The target is an HTH merR-type domain-containing protein from Bacillales.

Target sequence: MRISELSKLTGASVRSLRYYEQKGLIATERGENGYRNFNRMTVDRVKTIQFYLSLGFTTEQIEGFLNCVMKHPEAMCDDLLPIYEERLQQINKQMEMLELIQANLKDRIIYIQQDRNGGEQQAPAAAAPRMDDNPAIH

Starting minibinder, the first template: SPEEEARRGDIAWYVLDLQAILFILGGLIYEGERRGDDSPAVRAIKRAYRATRRKIKAALKQL

Backbone model:
């Protein structure tokens, strides 16, 4: 298949696909007629790249995963640990920021509601105890 | 050789696909444990997680 078909099948832009090829994450073969061809495995590889990008990894980190597996398969867990730890720290910081924003918005909503009602107090109906979730995986 | 390089590359991508599955399953296990969910569904997910780790180890031995 050509790059435009690969783009349709994966949802990746042609610019992104060229970037992945430039980085060596995907490969093309020249057919007998000289056209650039992508096979079915290339579709799956682009989808794998997109999955890792959706988790917040960079293309450089995806290259690092592949290189770690190919060069040091017996040491794979040890070489990947710093990459996972860095991503976890980034997620934890994002969660802390979102919690602060949430708390501020709740307070402002309550304040506006009290001012609108002439100072009549309304208990926030949604002020149930928080349940911690791990948003990094979901 | 070009054939050996292609084989190693295919195995590396397969390992990455299995790791993607571990990310999904690990998230489901974490959520189930936080809720105290010890249902057969959560136990099946834990078995799939361990089986996926074994598949990764087996694939790495082919390199």
């Amino acid at each position: 298949m050509r790059i435009s078909e690969l783009s349709k099948l994966t949802g990746a832009s042609v610019r992104s696909l060229r970037y992945y090829e430039q980085k060596g994450l995907i490969a093309t073969e020249r057919g007998e007629n000289g056209y650039r061809n992508f096979n079915r495995m290339t579709v799956d590889r682009v989808k794998t790249i997109q999955f890792y990008l959706s988790l917040g990894f960079t293309t450089e980190q995806i290259e690092g995963f592949l290189n770690c597996v190919m060069k040091h398969p017996e040491a794979m867990c040890d070489d990947l640990l710093p990459i996972y730890e860095e991503r976890l720290q980034q997620i934890n910081k994002q969660m802390e920021m979102l919690e602060l924003i949430q708390a501020n918005l709740k307070d402002r909503i309550i304040y506006i509601q009290q001012d609108r009602n002439g100072g009549e107090q309304q208990a926030p109906a949604a002020a149930a105890p928080r349940m911690d979730d791990n948003p990094a995986i979901h | 050789s070009p054939e050996e390089e292609a084989r190693r590359g295919d195995i590396a991508w397969y390992v990455l696909d299995l790791q993607a599955i571990l990310f999904i399953l690990g998230g489901l296990i974490y959520e189930g444990e936080r809720r105290g969910d010890d249902s057969p569904a959560v136990r099946a997910i834990k078995r799939a997680y361990r089986a996926t780790r074994r598949k990764i180890k087996a694939a790495l031995k082919q390199l």

All structures and binding effects described here are computed predictions, not measurements.

## Variant 1

Q: What does R34E/I56V/L63E do to the binder?

A: The variant ranks lower and is dropped. The binder's terminal L63 rests against target V69 and P73, whereas glutamate only grazes P73, suggesting that a charge suits this nonpolar patch poorly. Binder V56 just reaches target D78, and position 34 makes no lasting contact. Binder R8 also loses its hydrogen bond to the backbone of target M70.

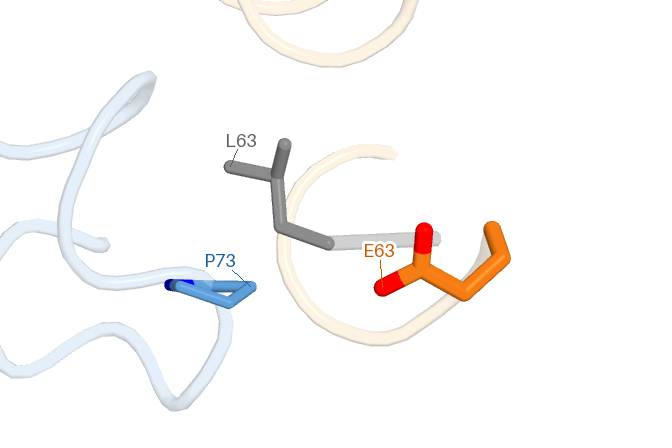
L63E near target P73, with the old binder laid onto the new pose (old side chain gray, new orange, target blue). These views use one predicted model apiece and draw its polar contacts as dashes; the text goes by what most predictions agree on, which may be fewer bonds.

## Variant 2

Q: How does F23L/Y30M/R34P, all in helix 1, fare?

A: Predicted affinity is lower, so the template stays. Binder F23 nestles among target F51, Y52, L55, F57 and Y84, a largely aromatic cluster, while the smaller leucine merely brushes Y52 and L55. Positions 30 and 34 lie off the interface, though proline may disturb the helix.

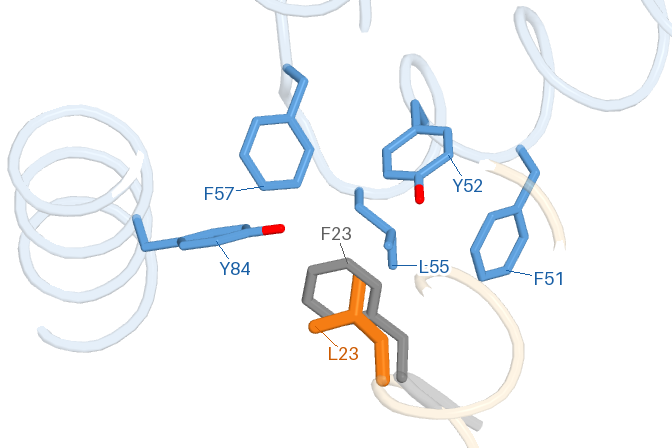
F23L with target F51, Y52, L55, F57 and Y84.

## Variant 3

Q: What follows from A20Q/E31F in helix 1?

A: The modelled interface deteriorates, and neither mutation is kept. Binder Q20 retains alanine's contact with target F51 and its backbone hydrogen bond to Y52, but no longer lies against that tyrosine. Binder F31 reaches target M95, and the pose shifts, with binder A12 leaving target M70 and binder V15 trading target V69 and M76 for F65. Either mutation could be responsible.

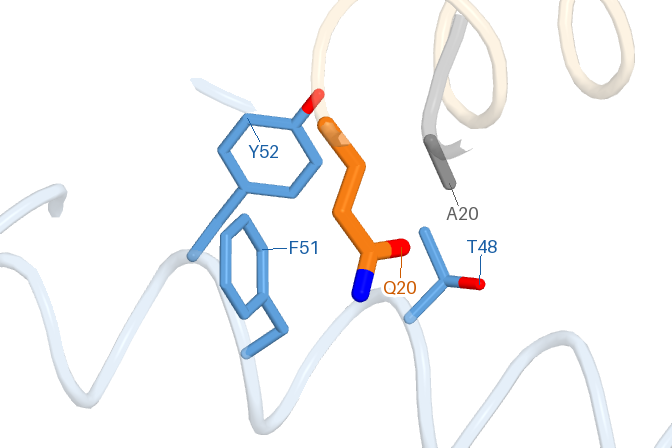
A20Q with target T48, F51 and Y52.

## Variant 4

Q: And P2E/G9R/A20K, in the same helix?

A: This variant ranks higher and becomes the template. Where glycine hardly met the target, binder R9 hydrogen-bonds to the backbone of target G24, forms a salt bridge with target E63 and leans on M70. Binder K20 makes much the same contacts as the earlier glutamine, and position 2 stays clear of the target. No mutation can be credited alone.

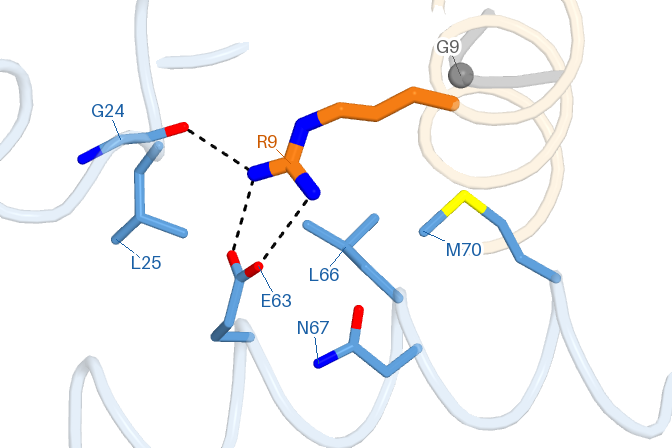
G9R with target G24, E63, M70 and their neighbours.

## Variant 5

Q: What happens with L16E/L60M, one mutation in each helix?

A: The pair is predicted to destabilize the complex greatly and is discarded. No reliable pose emerges. In the template, binder L16 sits against target Y52, F65 and L66, and binder L60 against target P73. Burying a carboxylate at position 16 is the likelier problem, since it must shed water with no opposite charge to compensate.

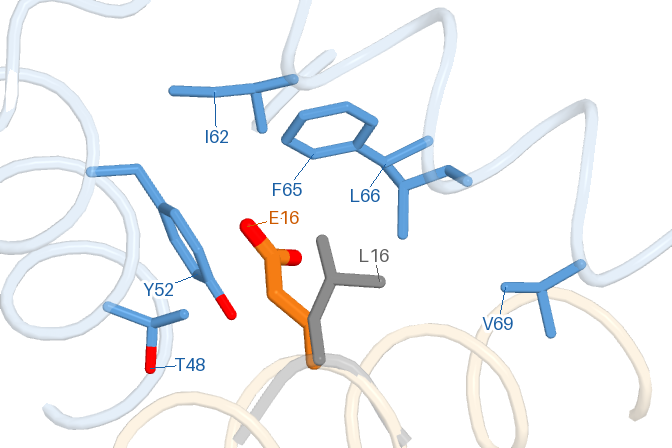
L16E laid onto the template's pose, near target Y52, F65 and L66.

## Variant 6

Q: What about W13H/L16E, a helical turn apart?

A: Predicted affinity is far lower, and the template stands. The binder cannot be placed with confidence. Its W13 normally spans target L25, R45, T48, I49 and L66, a surface that the smaller, more polar histidine probably covers less well. With L16E also present, histidine's own cost is unknown.

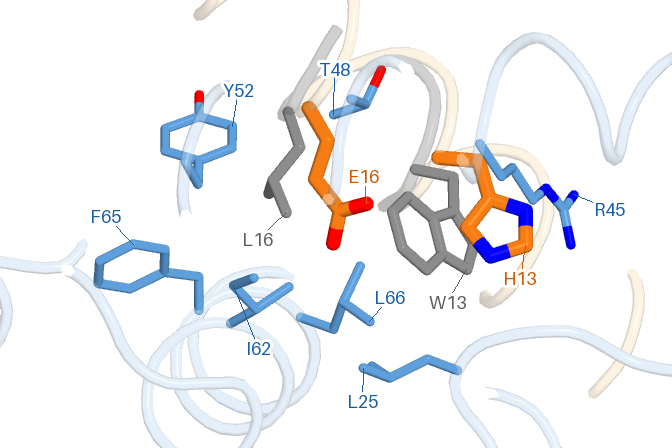
W13H/L16E laid onto the template's pose, near target L25, R45, Y52, F65 and L66.

## Variant 7

Q: What does R9F do on its own?

A: The rank is about the same, and R9 stays. Phenylalanine keeps the contact with target M70 but gives up the polar bonds to target G24 and E63. Meanwhile, binder W13 gains a hydrogen bond to the backbone of target L25, and binder V15 and L16 pack more extensively. Arginine's polar bonds thus appear replaceable.

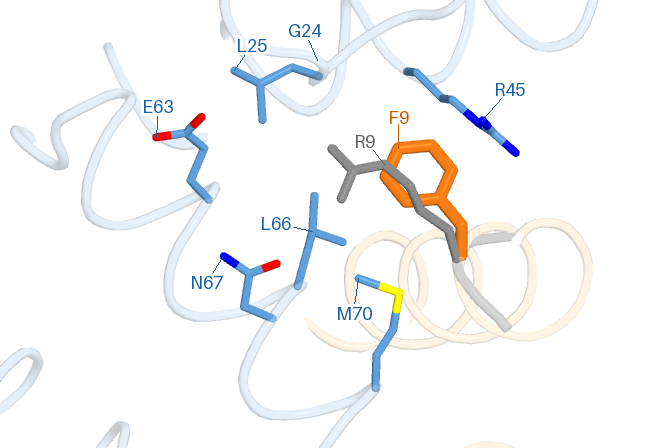
R9F with target G24, L25, E63 and M70.

## Variant 8

Q: How does the complex respond to Q19N, midway along helix 1?

A: The modelled interface improves, and N19 enters the template. Glutamine only skimmed target Y52, whereas asparagine hydrogen-bonds to target Y52 and Y84. Being one methylene shorter, it seems to hold the same amide group at a better distance from the tyrosine hydroxyls.

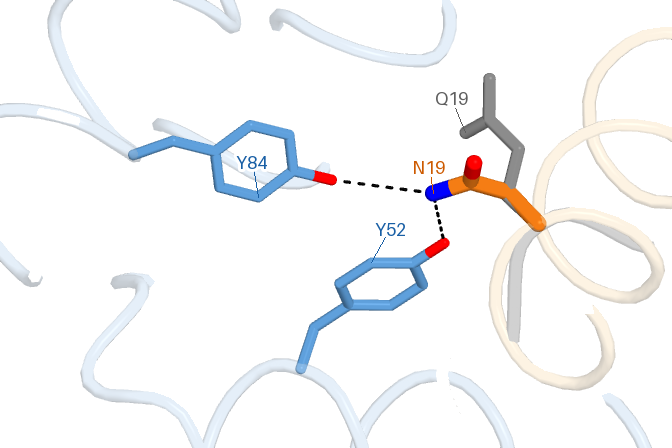
Q19N with target Y52 and Y84.

## Variant 9

Q: Where does R9M/K20F/L63M rank?

A: It ranks far lower and is set aside. Binder M9 still meets target M70 but loses the bonds to target G24 and E63. Binder F20 adds packing against target Y52 and L55, and binder M63 against target M70, while binder N19 loses its hydrogen bond to target Y52. Since R9F shed the same arginine bonds harmlessly, these contacts do not readily explain so large a drop.

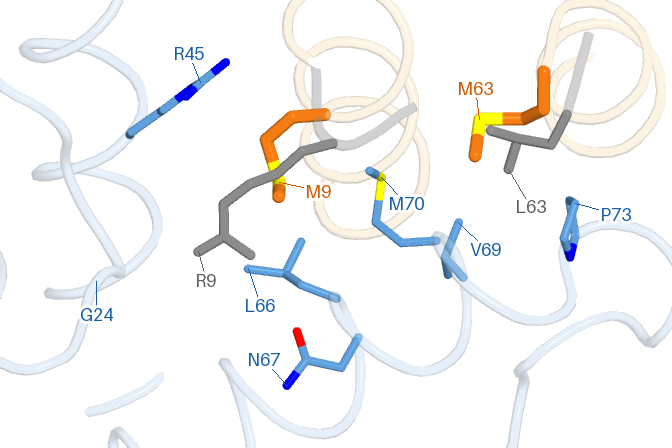
R9M/L63M with target G24, V69, M70 and P73.

## Variant 10

Q: What is the effect of W13E/L63I?

A: Predicted affinity is much lower, leaving the template as it is. There is no dependable pose to inspect. Glutamate replaces the broad ring that covered target L25, I49 and L66 with a short, charged group. That probably matters more than exchanging leucine for its isomer beside target V69 and P73.

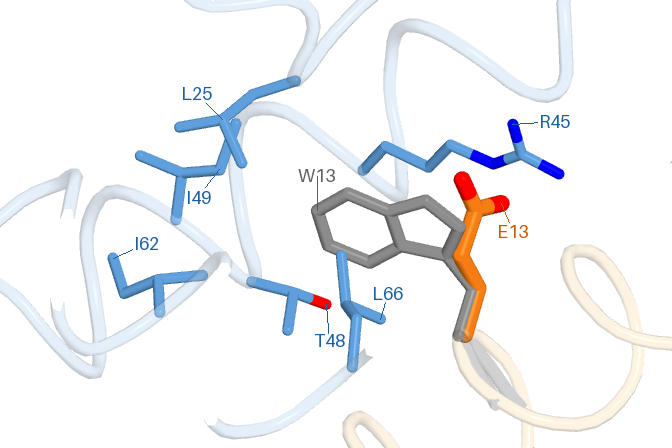
W13E laid onto the template's pose, near target L25, R45, T48, I49 and L66.

## Variant 11

Q: How does A12F/K20Q/L63Y compare with the template?

A: It is predicted to destabilize the complex severely and is not kept. Its placement is uncertain. In the template, binder A12 tucks against target L66 and V69, binder L63 also meets V69, and binder K20 lies along target F51. Aromatic rings at both 12 and 63 may overcrowd the area around V69, although K20Q could contribute.

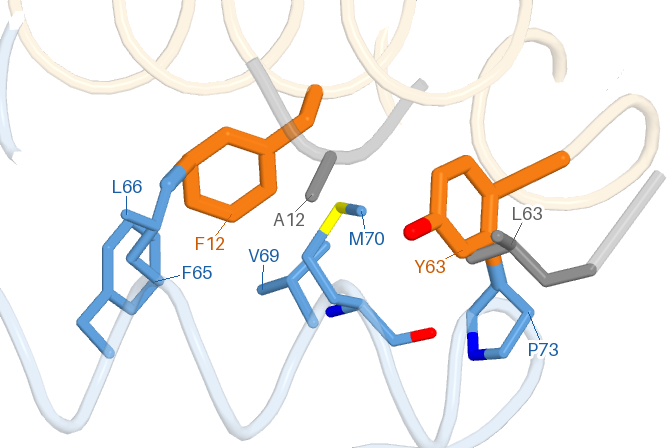
A12F/L63Y with target F65, L66, V69, M70 and P73.

## Variant 12

Q: What comes of R8F/N19Q/F23Y in helix 1?

A: The variant ranks lower, so the template is retained. Binder F8 touches target M70 but cannot make arginine's hydrogen bond to its backbone. Binder Q19 exchanges the bonds to target Y52 and Y84 for contact with L80, while binder Y23 still meets target F51 and L55. Undoing Q19N plausibly explains part of the decline.

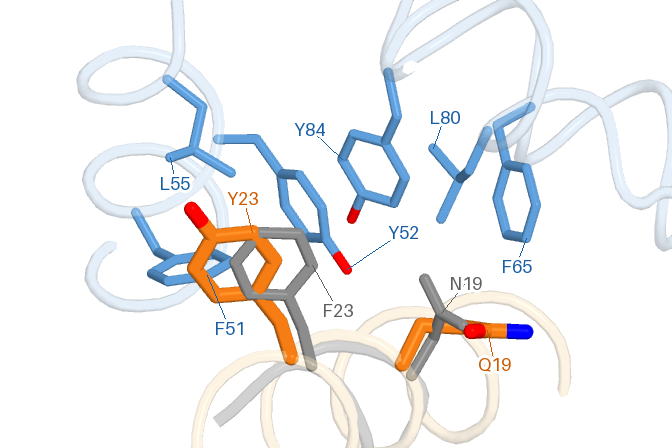
N19Q/F23Y with target F51, Y52, L55, L80 and Y84.

## Variant 13

Q: What do the nonpolar swaps F23L/I24L/L63A produce?

A: The modelled interface deteriorates sharply, and none is adopted. Binder L23 keeps target F51 and trades L55 for Y84, and binder L24 settles against F51 too. At the chain's end, A63 retains target P73 but loses V69. Binder R9 also loses its salt bridge to target E63. Smaller side chains at 23 and 63 probably fill their hydrophobic sites less completely.

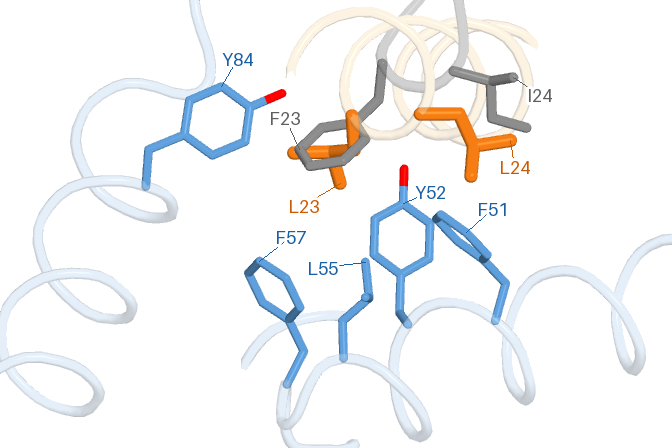
F23L/I24L with target F51, Y52, L55, F57 and Y84.

## Variant 14

Q: And N19D/K20D/Y30R, along helix 1?

A: This ranks far below the template and is rejected. Binder D19 bonds to target Y52 but not Y84, binder D20 still touches target F51, and position 30 remains off the interface. Binder D17 now lies close to target D44, a like charge, and binder L16 loses its backbone bond to target Y52. Clustering acids here likely causes repulsion.

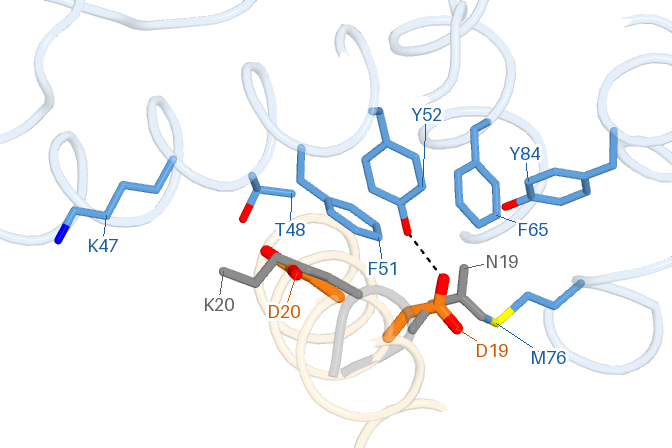
N19D/K20D with target K47, F51, Y52 and Y84.

## Variant 15

Q: What if tryptophan moves along helix 1, through R8W/W13V?

A: Predicted affinity is far lower, and both mutations are dropped. No trustworthy pose is found. Valine is hydrophobic but presumably too small to cover W13's site around target L25, I49 and L66. R8W also removes the arginine that bonded to the backbone of target M70, so the cost may be shared.

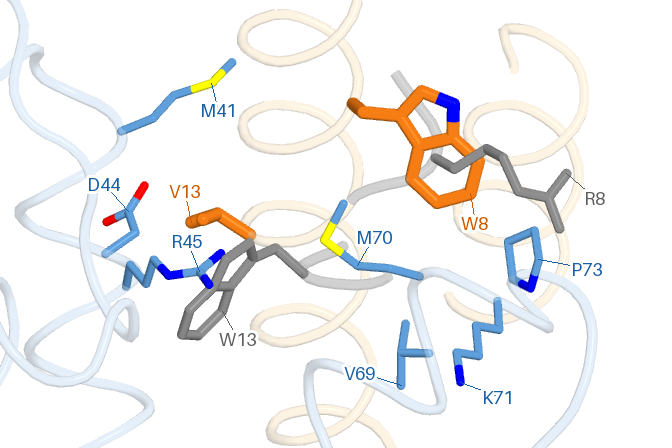
R8W/W13V with target D44, R45, V69, M70 and P73.

## Variant 16

Q: What does V15I do alone?

A: Predicted affinity is essentially unchanged, and the template keeps valine. The helix 1 side chain switches from target V69 to F65, while binder N19 gains contact with target L80 and loses its bond to Y52. These exchanges appear to balance out.

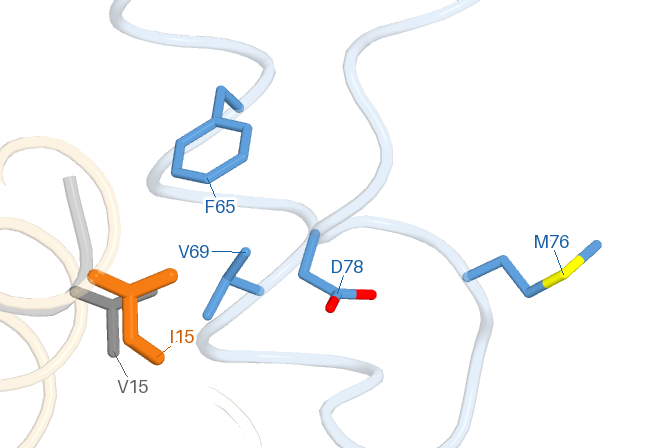
V15I with target F65, V69, M76 and D78.

## Variant 17

Q: How does the neighbouring mutation L16W fare?

A: It is predicted to destabilize the complex strongly, so leucine remains. Tryptophan meets the same target residues, Y52, F65 and L66, but binder A12 loses target L66 and binder V15 loses target V69. The bulky ring may prop the helix away from the surface, suggesting that size matters here as well as hydrophobicity.

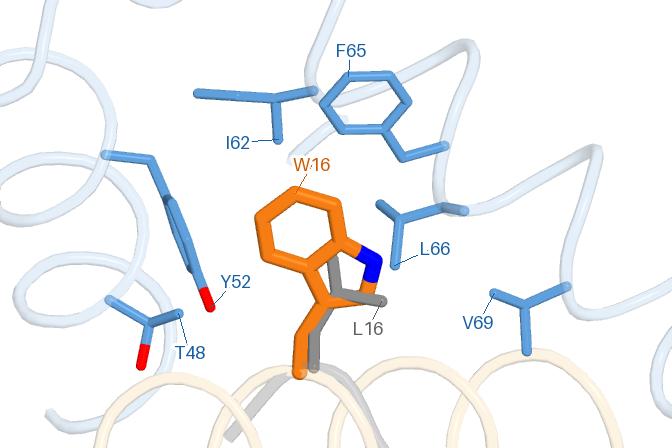
L16W with target Y52, F65, L66 and V69.

## Variant 18

Q: What results from A48E/I56K in helix 2?

A: Predicted affinity is higher, and this becomes the template. Binder I56 lay against target M76, whereas lysine reaches target D78, forming a salt bridge and a hydrogen bond to its backbone. Position 48 makes no stable contact, so the new charge pair is the likelier cause, though it is not tested alone. Helix 1 also adjusts: binder E5 meets target M70, and binder L16 trades target L66 for T48.

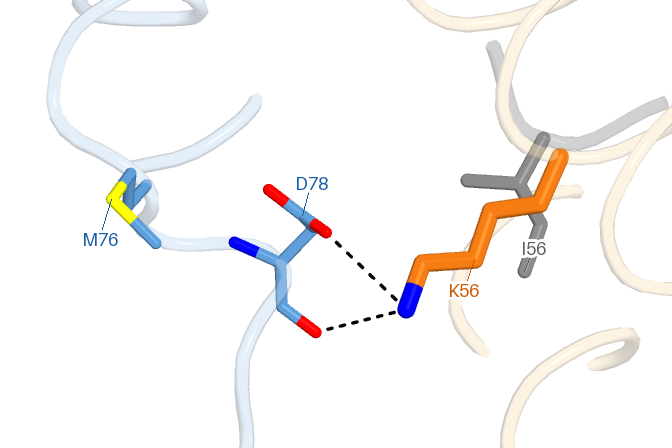
I56K with target M76 and D78.

## What the target wants

The best design is variant 18, which carries P2E/G9R/Q19N/A20K/A48E/I56K and ranks far higher than the start, with a confidently predicted interface.

Final sequence: SEEEEARRRDIAWYVLDLNKILFILGGLIYEGERRGDDSPAVRAIKREYRATRRKKKAALKQL

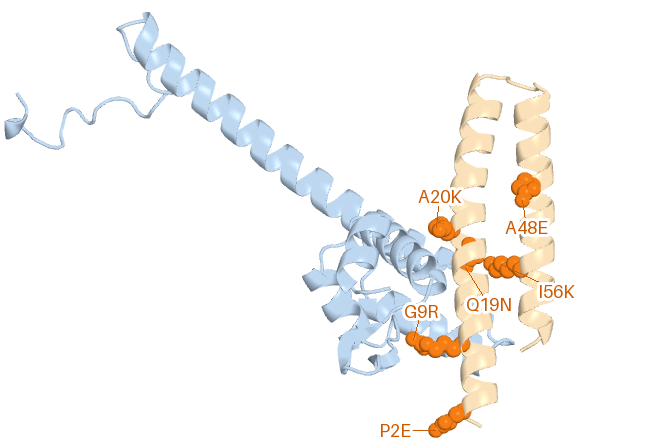
The whole final complex, with the target pale blue, the binder pale orange and side chains that differ from the start as orange spheres.

The predictions favor a closely fitted hydrophobic face on binder helix 1. That means tryptophan at 13 over target L25, I49 and L66, leucine at 16 against target Y52 and F65, and an aromatic ring at 23 beside target F51, L55 and Y84. A small residue at 12 and leucine at 63 appear to suit the area around target V69, while 15 accepts valine or isoleucine. The preferences at 12, 13, 23 and 63 are inferred from combined mutations.

Around this core, the models favor polar partners: binder R8 for the backbone of target M70, binder D10 for target R45, binder D17 and K20 for target T48, and binder K56 for target D78. Position 9 takes arginine or phenylalanine. Asparagine is preferred to glutamine at 19, although its partners shift from the tyrosines to target D78 and L80 in the final model.

The predictions argue against acids at 13, 16 or 63, an acidic pair at 19 and 20, smaller side chains at 13 or 23, and a bulky ring at 16 or, less certainly, at 12.